The binder covered one face of a β-sheet in the protein ApaG from Hyphomicrobiales, along with nearby loops and a short helix. This surface mixed small nonpolar side chains with aromatic and charged ones.

The target sequence was: METAVTHGIEVRAEAFFLEERSNPDEDEFVWSYHIEIINHGSHPVRLVSRHWTITNADGASEIVEGSGVVGKQPLLESGGQFEYSSAAPLDTPSGIMVGHYMIERGAEELLQVTIPPMSLDSPYEDRAYH

The starting design, a 65-residue minibinder, was: MFIDLEIEGEDVRLAIDIDEDGYYNAMAFRYSPGSKLPYADDPFEVSAKSLEEAIEYIREYIREQ

Modelled complex:
């Protein structure tokens, strides 16, 4: 599990290949990912939005953004923690997700909080497709 | 298994697994109109006894957004 800390906010991230939802013969690949967010600061923070750049093995990229995570904008008190799992599909057997959250602290601060990059790896990375 | 369809005017990719009990476990990924790349996250997930039932749950979810 990879970790980054920004503005006293720790983000831990890990991705898992989902064999059962994937079909490599048709270039159908899915990963789940697990995120842990820990507020080490002394003030409450609220997760506002997520912002991803997802890049496949051919170097094709898209930006994926949305309000909150998994339908929520969690409030994290001082020392509070939130964790969630989600998923992303890809058209190649590997890729990378990089991104950040926008997090509100108090009434006045909007913080950009780094998510550690997640390598999307699978057993099919070197497989020839016919 | 991926199934691509349009639900309530949105392009949706379903990633589906049928488990040992016969349940359809679906992840519904919505992606930007006009994108040629199926990049999305944060799927809506459902379990249902049929594909038709799973799609109806997904339709209701999208209508509520």
């Amino acid at each position: 599990m990879e970790t980054a800390v920004t503005h006293g906010i720790e983000v831990r991230a890990e991705a898992f290949f989902l064999e059962e939802r994937s079909n490599p013969d048709e270039d159908e690949f899915v990963w789940s990912y697990h995120i842990e967010i820990i507020n080490h600061g002394s003030h409450p923070v609220r997760l506002v939005s997520r912002h991803w750049t997802i890049t496949n093995a051919d170097g094709a990229s898209e930006i994926v953004e949305g309000s909150g995570v998994v339908g929520k904008q969690p409030l994290l008190e001082s020392g509070g923690q939130f964790e969630y799992s989600s998923a992303a599909p890809l058209d190649t057997p590997s890729g990378i997700m990089v991104g950040h959250y926008m997090i509100e602290r108090g009434a006045e601060e909007l913080l950009q909080v780094t998510i550690p990059p997640m390598s999307l790896d699978s057993p099919y990375e070197d497989r020839a497709y016919h | 298994m991926f199934i691509d369809l349009e639900i309530e005017g949105e392009d949706v990719r379903l990633a589906i697994d049928i488990d040992e009990d016969g349940y359809y476990n679906a992840m519904a990924f919505r992606y930007s109109p006009g994108s040629k790349l199926p990049y999305a996250d944060d799927p809506f997930e459902v379990s249902a006894k049929s594909l038709e039932e799973a799609i109806e749950y997904i339709r209701e979810y999208i209508r509520e957004q």

All structures and binding outcomes here were computed predictions, not measurements. Each variant introduced binder mutations into the running best, which at first was the starting design.

The first mutation, F2->K, replaced a first-strand ring that lay against target E28, V30 and P89. Next to the running best, this variant was predicted to bind far worse. It had no reliable bound position, perhaps because this design depended on the ring to cover that partly nonpolar patch.

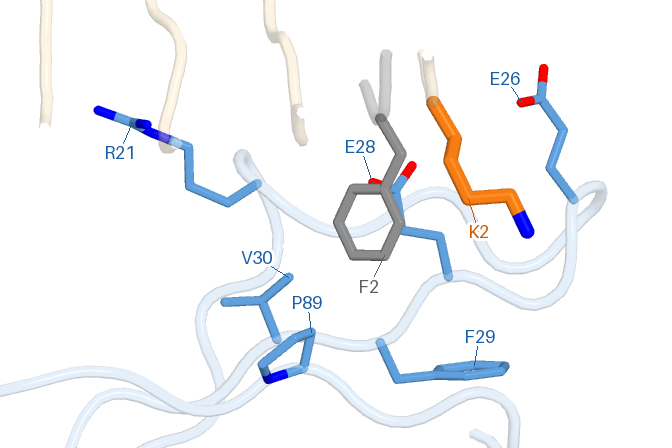
F2->K is shown near target E28, V30 and P89, with the old side chain gray, the new one orange and target residues blue. Dashes in these pictures mark polar contacts in a single prediction; the text follows the consensus of the predictions, so the two can differ.

M27->F changed a third-strand methionine that touched target L18, R21 and A87. The variant seemed, in the prediction, to bind much less strongly than the running best. Its placement was uncertain, and a rigid ring may have fitted poorly where methionine could bend.

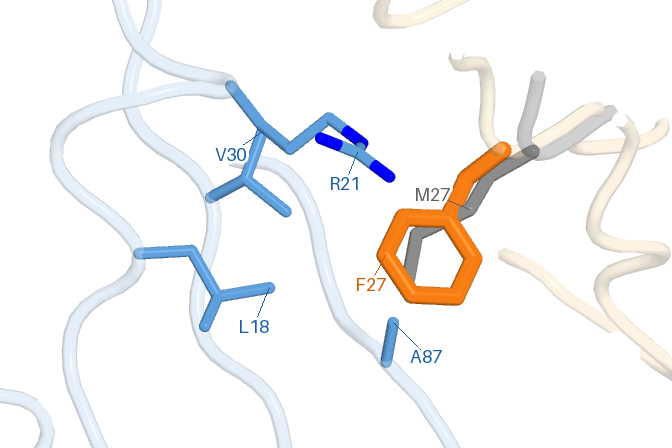
M27->F is shown beside target L18, R21, V30 and A87.

M1->R, A15->M, A40->Y and P43->F came together. The first three positions had only grazed the target, while P43 rested on target A87. The binder carrying them was predicted to fall far short of the running best. No dependable complex emerged, possibly because two added rings crowded the binder's long loop.

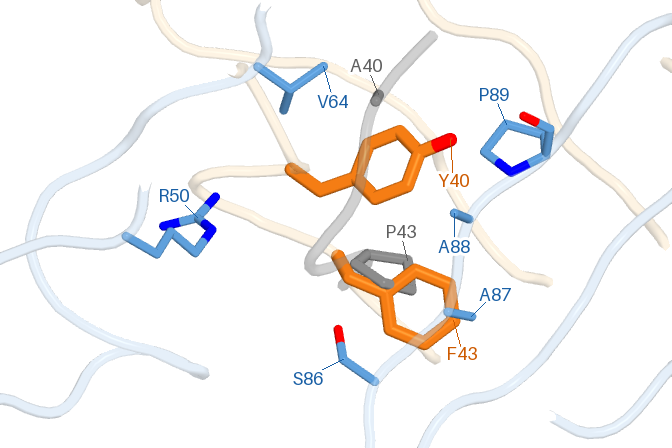
A40->Y and P43->F are laid onto the earlier pose near target V64, A87 and P89.

D17->M, N25->D, Y39->S and P43->L followed. D17 had touched target E20, N25 had brushed target R21, and P43 had met target A87. Y39 had contacted target I54, E62 and L90 and hydrogen-bonded to N56 and D91. Compared with the running best, predicted binding was far worse. Without a credible pose, the loss could not be traced to any one mutation.

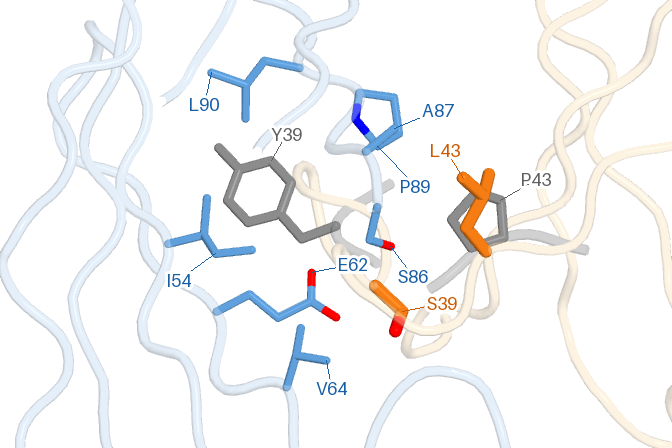
Y39->S and P43->L appear with target I54, E62, A87 and L90.

Another variant combined F2->E, I16->Y, L37->Y and D41->W. F2 had covered the patch around target V30, I16 had skimmed the target helix, and L37 had lain along target A60, S61 and E62. D41 had formed a salt bridge with target R50 and hydrogen bonds with Y33 and W52. Modelled binding seemed much weaker than for the running best. No clear arrangement was found, and losing the polar network of D41 was one plausible cause.

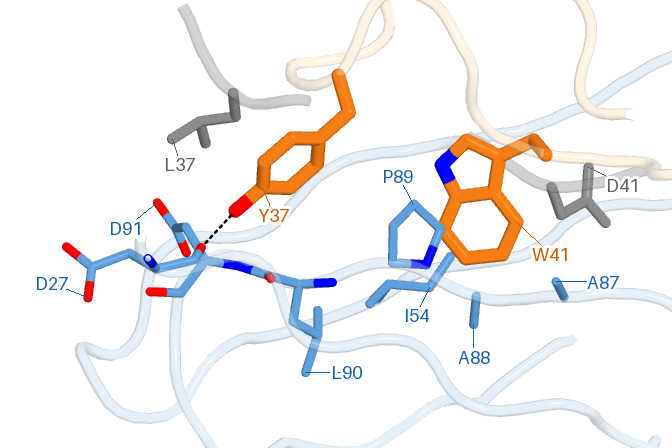
D41->W and L37->Y are drawn with target I54, A87, P89 and D91.

D17->F, L37->F, D42->M and P43->L altered residues touching target E20, E62, R50 and A87, respectively. Besides its salt bridge to R50, binder D42 had hydrogen-bonded to target V70, S86 and A87. This binder was predicted to underperform the running best by a wide margin. It could not be placed reliably, perhaps partly because methionine cannot reproduce a carboxylate's bonds.

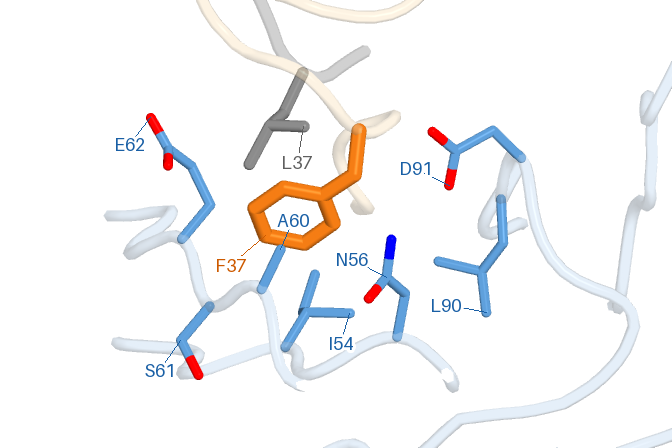
L37->F is shown near target A60, S61 and E62.

A15->Y, P38->H and Y39->F changed two residues with only glancing contacts and the tyrosine bonded to target N56 and D91. Next to the running best, the variant was predicted to bind better, and all three mutations were carried forward. Y15 reached from the second strand to target E28 and P89, F39 stayed against target I54 and L90 without the hydrogen bonds, and H38 remained peripheral. Binder E45 gained a salt bridge to target R21, while F2 lost its packing against target V30 and P89, and D17 against target E20. Y15 may have taken over part of the role of F2, though its effect was not isolated.

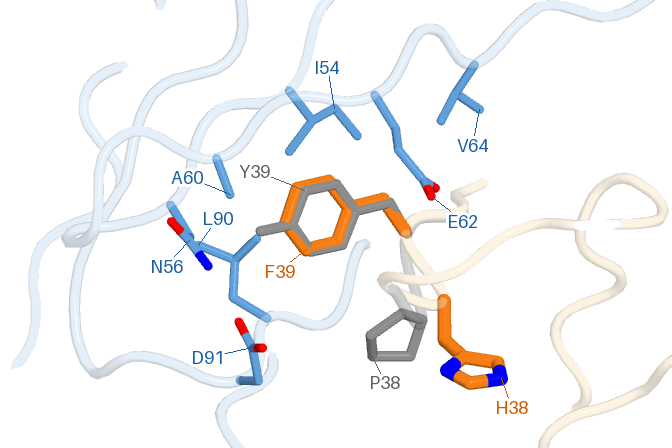
Y39->F and P38->H appear near target I54, N56, E62 and D91.

D11->A, H38->P and E45->D involved a residue with no lasting target contact, the peripheral histidine and the partner of target R21. The variant seemed to bind much less strongly than the running best in the prediction. Its pose was unresolved. The shorter reach of aspartate was a possible cause, inseparable here from the other mutations.

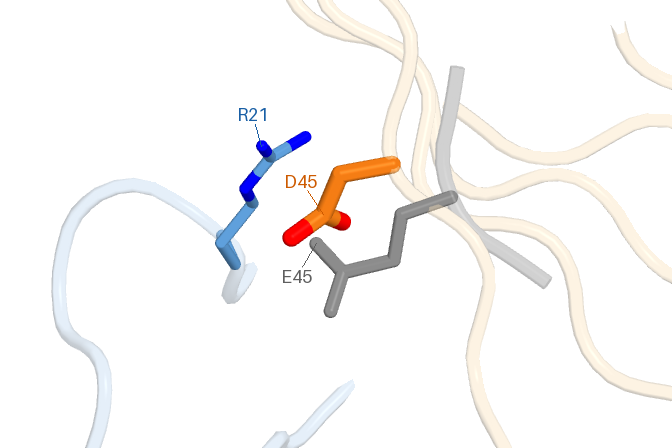
E45->D is shown with target R21.

Next came F2->K, S32->Q, F39->T and A40->G. F2 now touched just target E28, S32 had no steady partner, F39 lay against target I54, N56, S61, E62 and L90, and A40 grazed the sheet. The binder carrying these mutations was predicted to outperform the running best, and replaced it. K2 kept the contacts with target E28, so lysine was probably tolerable now that Y15 covered the neighboring patch. T39 touched target I54 and hydrogen-bonded to the backbone of P89, a plausible source of the gain, while Q32 and G40 made little contact. Binder D41 gained contact with target V64, and D42 lost its packing against target R50 and its backbone bond to A87.

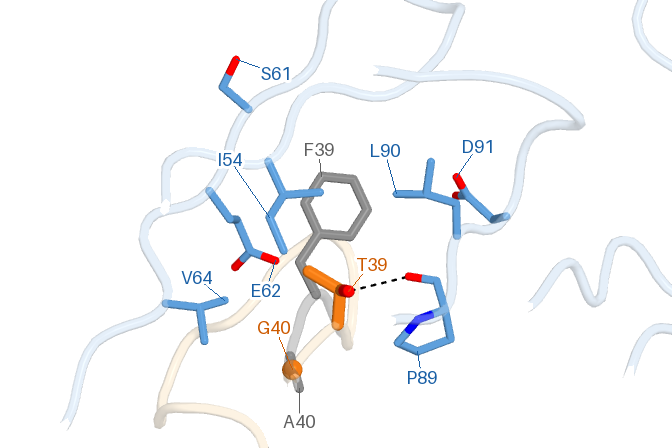
F39->T and A40->G are drawn with target I54, V64 and P89.

D11->P, Y15->V, L37->I and D42->M were then combined. D11 had no regular partner, Y15 covered target E28, V30 and P89, L37 followed the target strand at E62, and D42 bonded to target R50, V70 and S86. Against the running best, computed binding was far worse. No trustworthy pose remained, and removing either the ring or the D42 charge could have contributed.

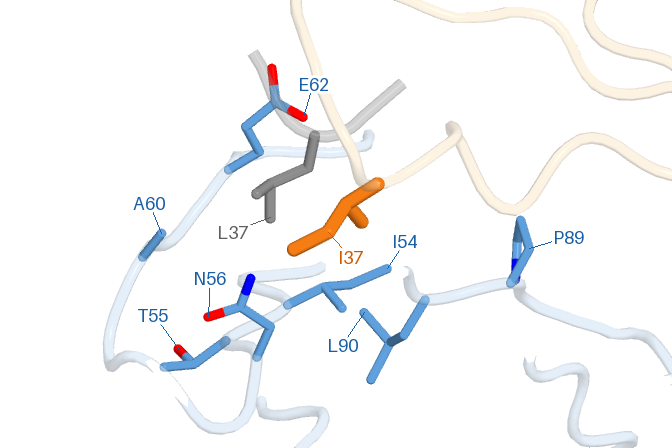
L37->I is laid onto the earlier pose near target I54, A60 and E62.

D41->H alone replaced the loop aspartate held by target Y33, R50 and W52. The variant was expected to bind much less strongly than the running best. Its placement was unreliable, suggesting that a larger, mostly neutral ring could not stand in for a compact negative charge beside arginine.

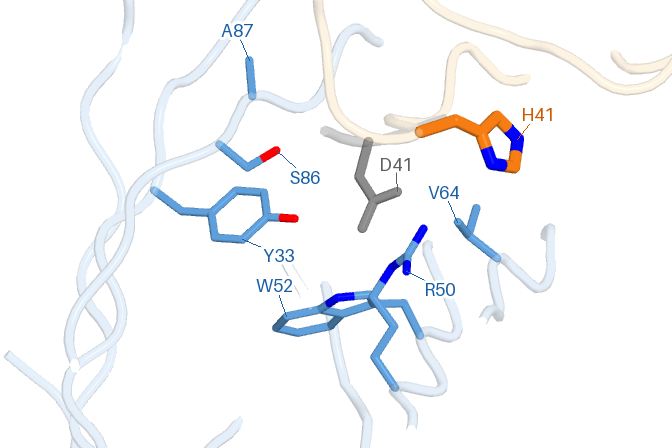
D41->H is shown among target Y33, R50 and W52.

D17->K reversed the charge of a second-strand residue that by then only brushed target E20. This binder was predicted to outperform the running best, and the mutation was kept. K17 lay against target R21 and hydrogen-bonded to the backbone of S22, while binder T39 gained packing against target P89. Lysine's length and donor group probably let it reach a backbone carbonyl, and removing an acid near target E20 may also have helped.

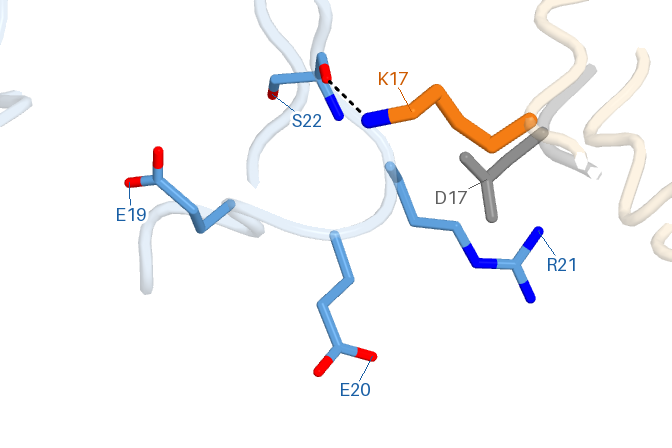
D17->K appears beside target E19, E20, R21 and S22.

F29->W, H38->F and D41->V changed a third-strand ring resting on target A87, A88 and P89, the peripheral histidine, and an aspartate paired with target R50. Next to the running best, the variant was predicted to bind far worse. No convincing complex formed. Losing the D41 carboxylate might have sufficed, so the effect of tryptophan remained unknown.

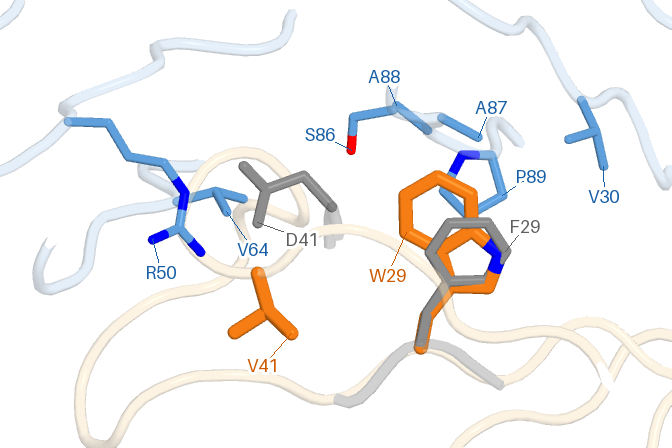
D41->V and F29->W are laid onto the earlier pose near target R50, A87 and P89.

P43->E replaced the loop proline that sat against target A87. Modelled binding appeared much weaker than that of the running best. The binder had no settled position, perhaps because proline had stiffened the loop and a charge suited this nonpolar contact poorly.

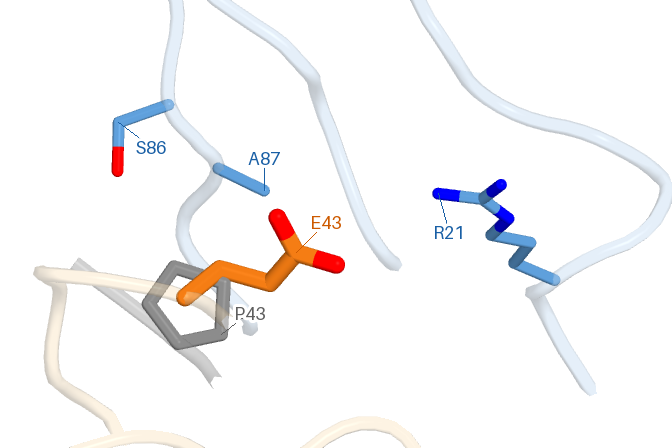
P43->E is shown near target R21, S86 and A87.

Y15->V, S35->A and Y61->W changed the ring over target E28, V30 and P89, a loop serine hydrogen-bonded to target E62, and a helix residue outside the interface. This binder was predicted to underperform the running best. V15 hardly reached its patch, A35 touched target E62 without the bond, and W61 found no steady partner. The packing of binder T39 shifted from target P89 to E62. The lost ring and hydrogen bond were both plausible causes.

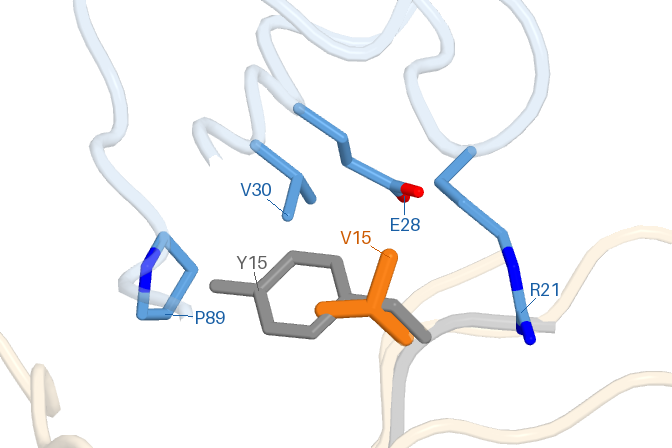
Y15->V is drawn with target R21, E28, V30 and P89.

K2->F, Y15->A, T39->S and D42->M altered residues contacting target E28, V30, I54 and R50, respectively. Relative to the running best, predicted binding was far worse. The pose was uncertain, as with every variant containing D42->M, although that mutation never appeared alone.

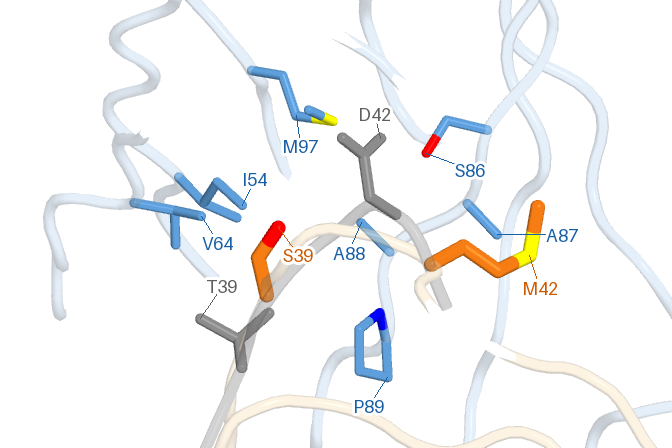
T39->S and D42->M are laid onto the earlier pose near target I54, S86 and P89.

K17->L, G40->I and E45->A replaced two partners of target R21 and a glycine skimming target V64 and A87 through P89. The variant seemed, by computation, to bind much less strongly than the running best. It could not be positioned with confidence, which may have reflected lost polar bonds or crowding beneath the loop.

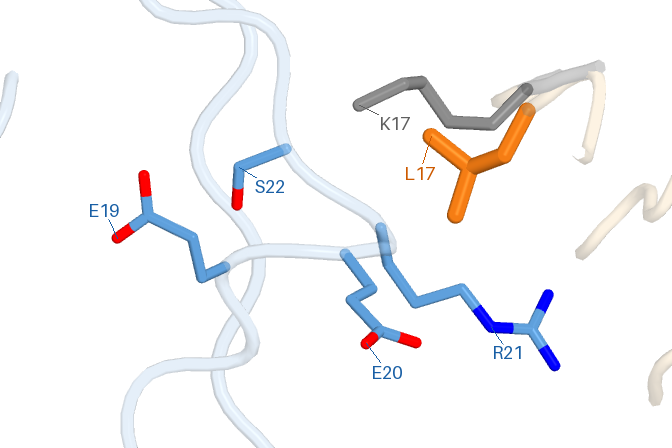
K17->L is laid onto the earlier pose beside target E20, R21 and S22.

E45->D by itself shortened the fourth-strand acid paired with target R21. The binder carrying it was predicted to fall far below the running best. The salt bridge survived and binder T39 gained contact with target E62, so the contacts did not explain the loss.

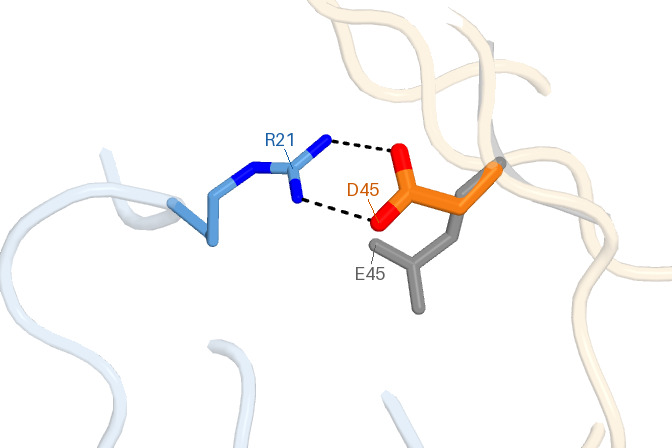
E45->D appears beside target R21.

The overall best was the variant that added D17->K, and it was predicted to bind far better than the start, with a confidently modelled interface. In total it carried F2->K, A15->Y, D17->K, S32->Q, P38->H, Y39->T and A40->G.

Its sequence was: MKIDLEIEGEDVRLYIKIDEDGYYNAMAFRYQPGSKLHTGDDPFEVSAKSLEEAIEYIREYIREQ

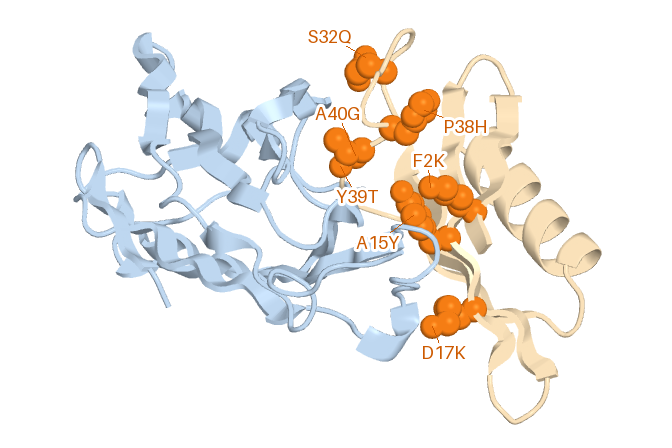
The final complex shows the target in pale blue and the binder in pale orange, with side chains that differ from the start as orange spheres.

The predictions favored a binder loop with aspartates at 41 and 42 facing target R50 and its polar neighbors, followed by proline at 43 against target A87. Single mutations supported D41 and P43 directly. On the binder's strands, they also supported flexible methionine at 27, lysine at 17 reaching the backbone of target S22, and glutamate rather than aspartate at 45 opposite target R21.

Less directly, the predictions favored an aromatic ring over target V30 and P89, supplied by binder position 15 or, earlier, position 2. The best design also kept binder F29 on target A87 through P89, S35 and L37 beside target E62, and a tiny residue at 40. Binder position 39 accepted an aromatic ring or threonine against target I54. The changes to avoid, on these predictions, were removing the loop's acids or its proline at 43, putting a ring at 27, shortening the acid at 45, and leaving the patch around target V30 without aromatic cover.